The target is a BAR domain-containing protein from Papaver.

Target sequence: MESKTKALKSASENLRNLANECEKEVEPEKRQLKDAVQKGNTRQIEKHTKNLVQIRHEAVNYRQIANRIDSMVDYFDNEPEHSAVLNSIPAIVESINSSVATGNPKKMVKAMNKIEKHYFDKEVVAKFKSSSATESTPTFMSEDEKPHNWFDIFKVQNLIYLG

Starting minibinder: SLVERLLASPGPMSREELKAAWRSLFIQLKAAGSFEEVGKLLMQAHKVRKKFRQGRTDDQPDATEELAAVADEVEAEEAQ

Predicted complex (target, then binder):
């Protein structure tokens, strides 16, 4: 029998696997970018820089959502079995699965924000967000954060030197 | 399945093949009955995006925006 907490754990694992796959793309893309820089191929520099930005956005979003789900699991594991919020777990899991099923990290982030606000008190939501803060940026990346010009590309190149 | 065949096919994925892959994935995701099945479908979606990005030439538009646009087109067509 799958418990409702097992369903959340499975969703978290799926997202973590996706984040790990995104991270595996980083080093090959960095190598291609370094090669393009050495050859002075501006079009290839722009292509691989944009790909790196997208890959990092996807990985950050998947991992942050997985961390939030893990915090929800911890919350539910510490609640008495009579808590009314436990009756909401099937709806929460279905909403998460629907948003994850789109394959669109931005839709998943929006769906997670709605779920947290709908089912949990503000104090609990603050805990989820604080525990989901990672070694990377504490905010979700949106489509407005992708590079538009050489200034934004310069920021990604600095990440390559730091990584 | 169609997605598996498209992923196994040599060469870059065309825009029309991408649309077919998204249609298939969207239908299967809606019908998925288990978390293992959803996980496999999400991984296939990731591989489709990777193949499409890797197969594009220097003079083609940004793959990221096109991937999102094609998925939105499929969702709109299926909502009719």
């Amino acid at each position: 029998m799958e418990s409702k907490t097992k369903a959340l754990k499975s969703a978290s694992e799926n997202l973590r696997n996706l984040a790990n796959e995104c991270e595996k793309e980083v080093e090959p893309e960095k190598r291609q970018l370094k090669d393009a820089v050495q050859k002075g191929n501006t079009r290839q520099i722009e292509k691989h820089t944009k790909n790196l930005v997208q890959i990092r956005h996807e990985a950050v979003n998947y991992r942050q959502i997985a961390n939030r789900i893990d915090s929800m699991v911890d919350y539910f594991d510490n609640e008495p079995e009579h808590s009314a919020v436990l009756n909401s777990i099937p709806a929460i899991v279905e909403s998460i699965n629907s948003s994850v099923a789109t394959g669109n990290p931005k839709k998943m982030v929006k769906a997670m924000n709605k779920i947290e606000k709908h089912y949990f008190d503000k104090e609990v939501v603050a805990k989820f967000k604080s525990s989901s803060a990672t070694e990377s940026t504490p905010t979700f990346m949106s489509e407005d954060e992708k590079p538009h010009n050489w200034f934004d590309i310069f920021k990604v190149q600095n990440l390559i030197y730091l990584g | 399945s169609l997605v598996e065949r498209l992923l196994a096919s040599p060469g870059p994925m065309s825009r029309e093949e991408l649309k077919a892959a998204w249609r298939s994935l969207f239908i299967q995701l809606k019908a998925a009955g288990s978390f293992e099945e959803v996980g496999k479908l999400l991984m296939q979606a990731h591989k489709v995006r990777k193949k499409f990005r890797q197969g594009r030439t220097d003079d083609q538009p940004d793959a990221t925006e096109e991937l999102a646009a094609v998925a939105d087109e499929v969702e709109a067509e299926e909502a009719q």

Every structure here is computed, and every change in binding reflects a model's assessment of the interface rather than a measurement.

## Variant 1: F35V, L42E, E75Q

Compared with the starting binder, our first reference, these mutations produce much looser predicted binding. V35 still meets target A7 and S10, but E42 brings a charge against the target's nonpolar L18 and V100, and Q75 gives up a salt bridge to target K107. Either could be costly, though we cannot separate the three changes.

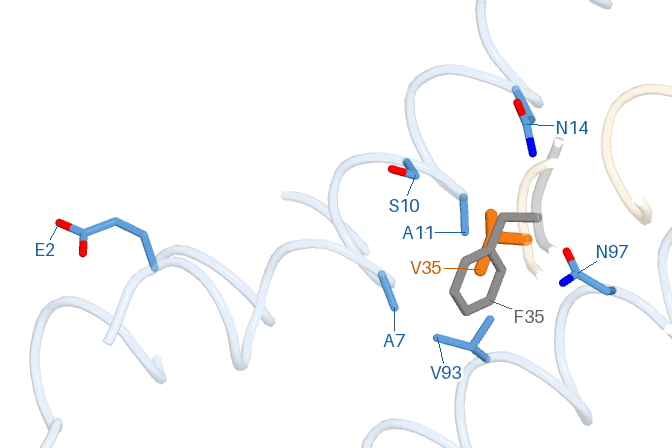
F35V near target A7, S10 and N14, with the old side chain gray, the new one orange and target residues blue. In every panel, a dashed line is a polar contact in that particular model; only those that persist from model to model count as bonds in the text.

## Variant 2: G39E, L42V, M43K

For G39E, L42V and M43K, the computed verdict is a severely impaired binder. In the reference, L42 rests against target V100 and A101, and M43 against N17, L18 and E21. Shrinking one and adding charges nearby may spoil this largely nonpolar contact, but the model cannot place the variant reliably.

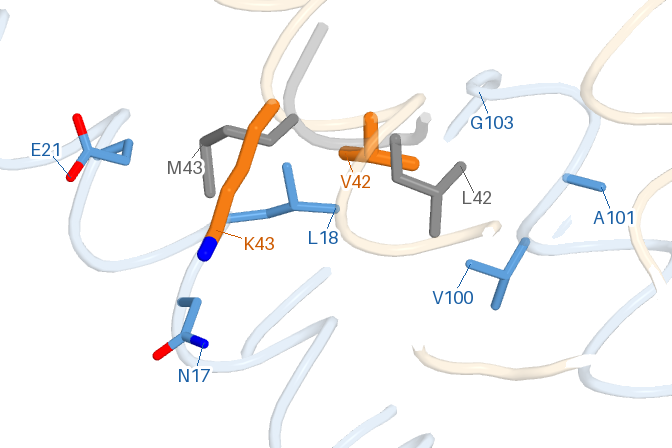
L42V and M43K laid onto the earlier pose, near target L18, E21, V100 and A101.

## Variant 3: D62W

After D62W, predicted affinity is higher. The aspartate in this binder loop only grazes target K50, whereas tryptophan lies against R43, E46, K47 and K50. Those charged side chains have long hydrocarbon stems, which probably suit a broad ring. Binder D58 and Q60 also gain backbone hydrogen bonds with target R43. This becomes the reference.

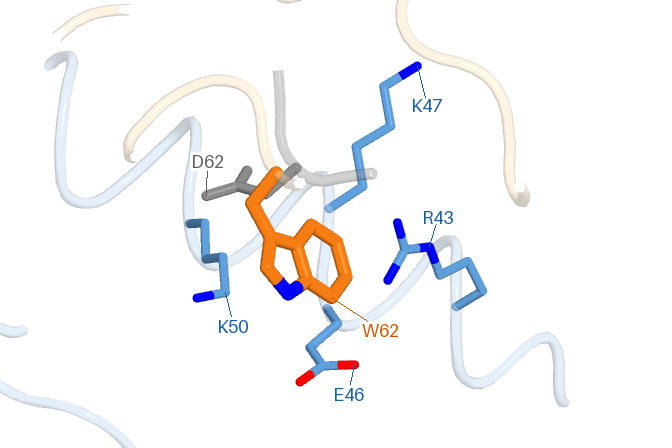
D62W with target R43, E46, K47 and K50.

## Variant 4: P61I

The P61I form is predicted to grip the target less tightly. Isoleucine reaches target K50, where proline has no stable contact, but binder Q60 and W62 both lose their hold on target R43. Proline's rigidity may be what positions its neighbors, so we keep it.

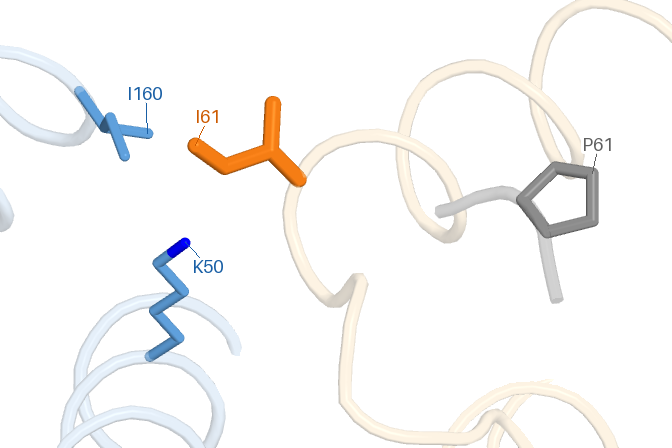
P61I near target K50 and I160, with the old binder laid onto the new pose.

## Variant 5: F26M

F26M, set against the reference, gives looser modelled binding. The phenylalanine in the binder's second helix covers target S98, A101 and T102, while methionine only brushes A101. Binder L42, A45 and D58 lose contacts too, so the cost may come from wider readjustment as much as from the missing ring.

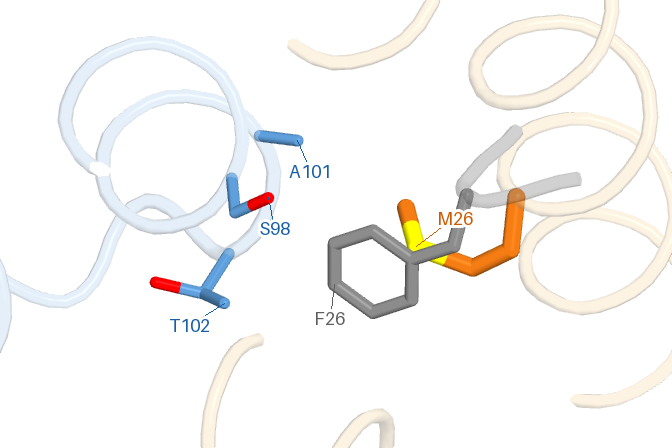
F26M with target S98, A101 and T102.

## Variant 6: V38Q, M43V, Q60E

The predicted verdict on V38Q, M43V and Q60E is an impaired binder. Q38 gains hydrogen bonds to target E94 and N97. However, the short V43 hardly reaches target L18, and binder positions 58, 60 and 62 all lose interactions with target R43. The new polar bonds apparently do not compensate.

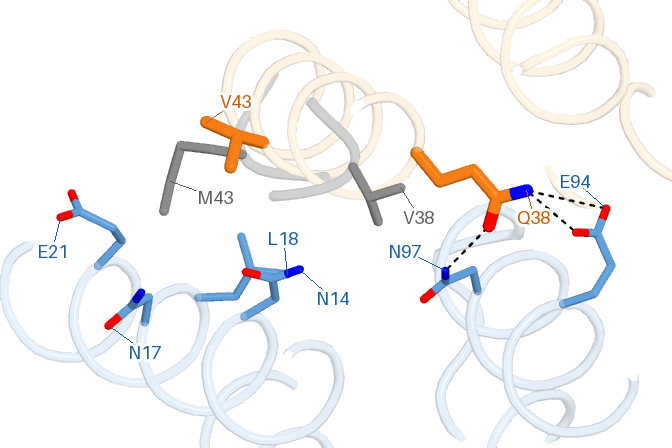
M43V and V38Q with target L18, E21, E94 and N97.

## Variant 7: F35W, T57D, E75L

With F35W, T57D and E75L, expected affinity is lower. The larger W35 keeps target A7 and S10 but loses K6. D57 drops a faint contact with target R43, the loop's backbone hydrogen bonds to that residue disappear, and L75 cannot form a salt bridge with target K107. Any of these may contribute.

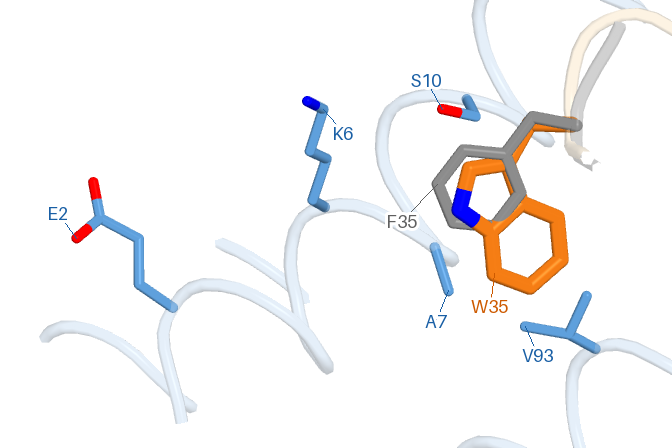
F35W near target K6, A7 and S10.

## Variant 8: F26V, Q54L, E65Q

The form carrying F26V, Q54L and E65Q grips about as tightly in the model. V26 loses the ring's contacts, L54 loses a backbone hydrogen bond to target K47, and position 65 stays unengaged. But the binder shifts, and its K50 and R53 gain salt bridges to target E58 and E29, respectively, perhaps offsetting the losses. So F26 is dispensable in this combination, although the reference stays unchanged.

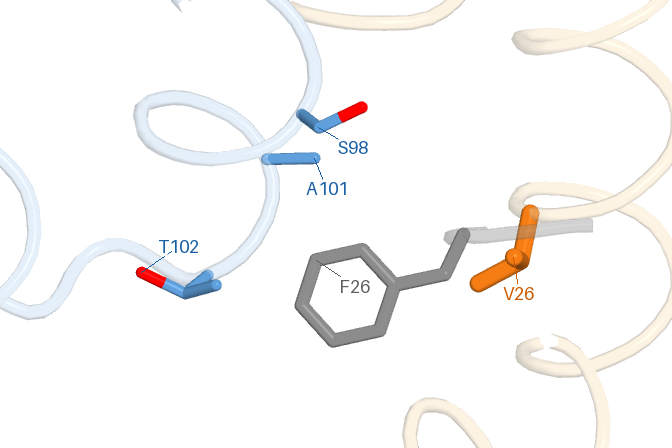
F26V beside target S98, A101 and T102.

## Variant 9: W22F, V38I, A45I

Together, W22F, V38I and A45I yield tighter predicted binding. F22 lets go of target T102, and I45 trades A101 for a light touch on G103. Where V38 skims the target's polar N14 and N97, I38 settles against nonpolar V100 and A101.

The pose shifts, bringing binder L29 onto target A101 and binder F35 against L8 and A11. Better nonpolar packing is a plausible explanation, though no single mutation can take the credit. All three join D62W in the new reference.

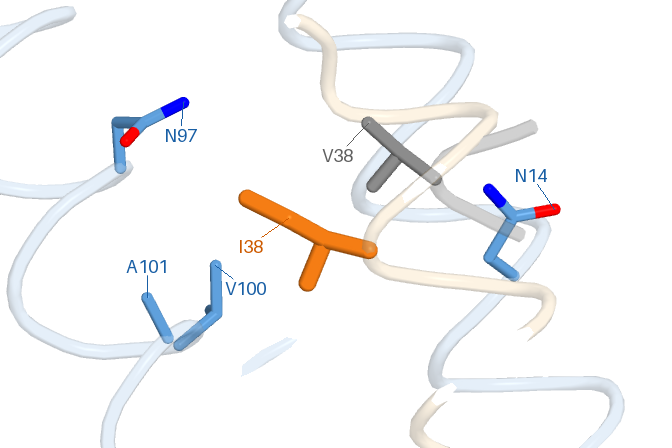
V38I with target N14, N97, V100 and A101.

## Variant 10: I45F

For I45F, the model's verdict is a weaker binder. Isoleucine only just reaches target G103, and phenylalanine finds no lasting partner. Meanwhile, binder F35 loses target L8 and V100, and binder I38 loses A101. The bulky ring seems to unsettle packing elsewhere along its helix.

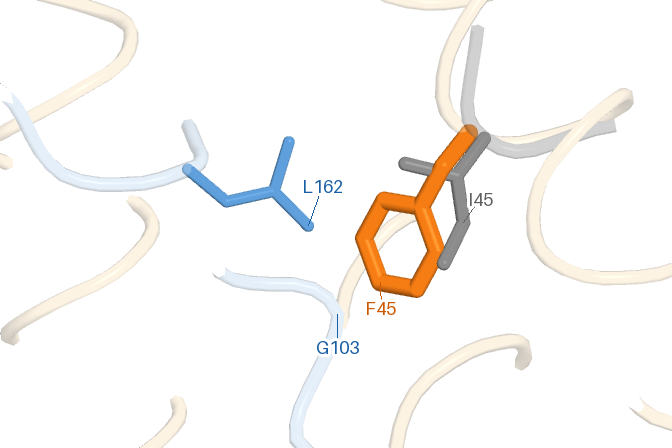
I45F near target G103 and L162.

## Variant 11: M43F

After M43F, computed affinity is about the same. Phenylalanine lies against target L18 and E21 just as methionine does, suggesting that this site accepts either large nonpolar side chain. The reference keeps methionine.

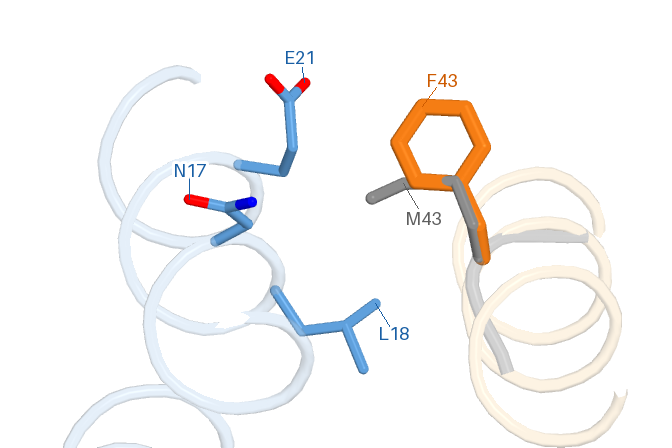
M43F with target N17, L18 and E21.

## Variant 12: L29D

The L29D form is expected to hold the target far less tightly. In the reference, leucine sits against target A101. Aspartate would put a charge beside that methyl group, and shedding water there is probably costly. This remains an inference, because the variant has no dependable modelled pose.

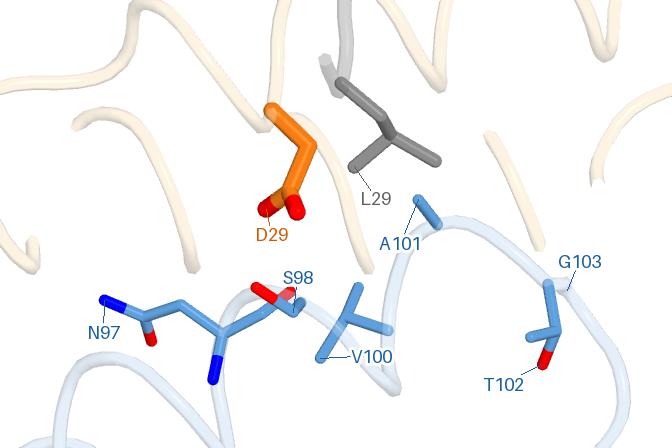
L29D near target N97, V100, A101 and T102.

## Variant 13: F35I, M43Q, R56L

Relative to the reference, F35I, M43Q and R56L produce much looser predicted binding. F35 nestles among target A7, L8, A11, V93, I96, N97 and V100, whereas I35 reaches only A7 and S10. Q43 makes only glancing contact around target L18, while L56 preserves the backbone hydrogen bond to target K47. Losing the ring is a likely contributor, but it is not tested alone.

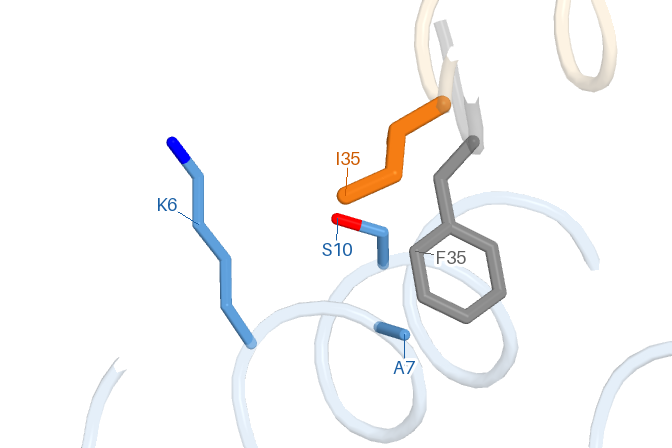
F35I near target K6, A7 and S10, with the old binder laid onto the new pose.

## Variant 14: K50F

The computed verdict on K50F is a greatly impaired binder. Both side chains touch target E25, but phenylalanine has no positive charge to complement it. The pose moves, and binder L29 loses target A101 while F35 loses L8 and A11. Lysine may help maintain the alignment on which those distant contacts depend.

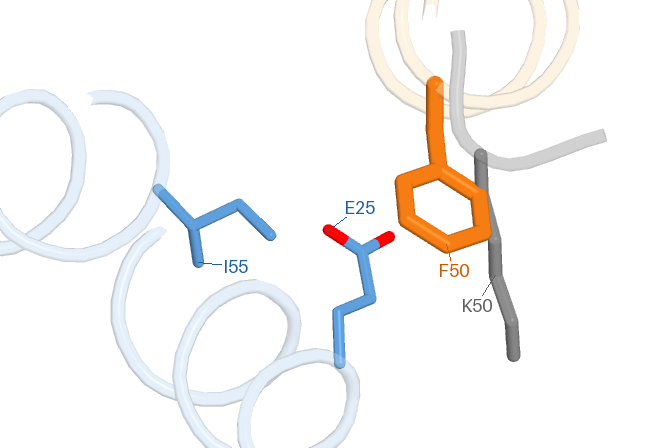
K50F with target E25 and I55.

## Variant 15: F35T, L42V, W62R

After F35T, L42V and W62R, predicted affinity is far lower. T35 touches only target S10, and V42 keeps L18 but loses G103 and M108. R62 makes no stable contact, plausibly disfavored by target R43, K47 and K50. The binder shifts, and with several sites weakened together, we cannot apportion the loss.

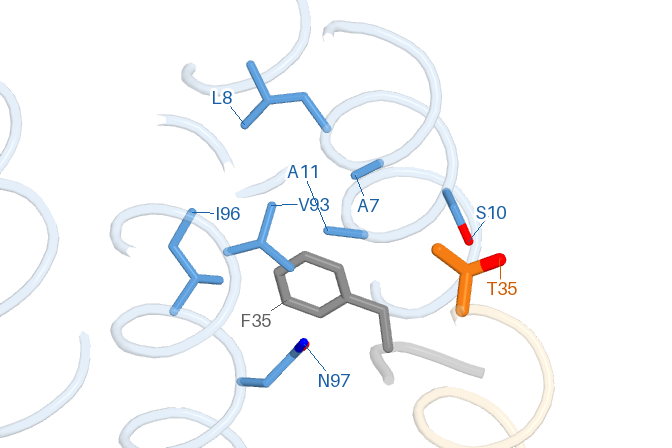
F35T near target A7, L8, S10, A11 and V93.

## What the predictions favor

The best design is variant 9, carrying W22F, V38I, A45I and D62W. Its modelled interface is confident, and its predicted binding is far better than that of the start.

Final sequence: SLVERLLASPGPMSREELKAAFRSLFIQLKAAGSFEEIGKLLMQIHKVRKKFRQGRTDDQPWATEELAAVADEVEAEEAQ

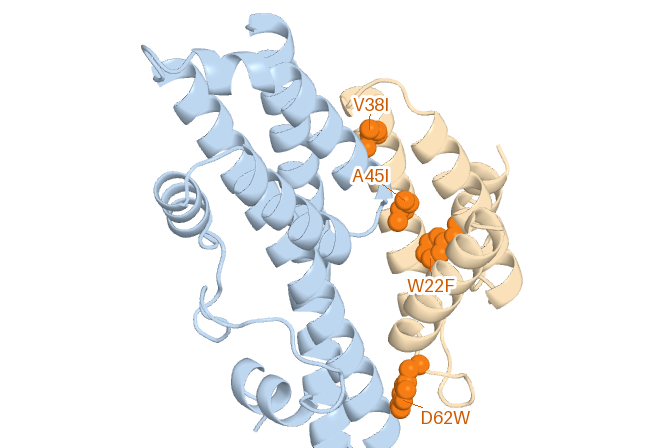
The final complex, with the target pale blue, the binder pale orange and side chains that differ from the start as orange spheres.

The predictions favor a nonpolar face on the binder. Phenylalanine at 35 fits among target L8, A11, V93 and I96, while L29 and I38 cover the patch at target V100 and A101. L42 and a large nonpolar residue at 43, methionine or phenylalanine, meet target L18. In the loop, they favor tryptophan at 62 against the stems of target R43, E46, K47 and K50, with proline before it.

The favored design also keeps complementary charges: binder K50 beside target E25, R53 paired with target E25 and E58, E65 with target K50, and E75 with target K107. Of these, only position 50 is tested alone.

The predictions argue against charge at binder position 29 and phenylalanine at 45 or 50. From combined mutations, they also caution against smaller or more polar residues at 35, 42 and 43, and against disturbing the loop's hold on target R43.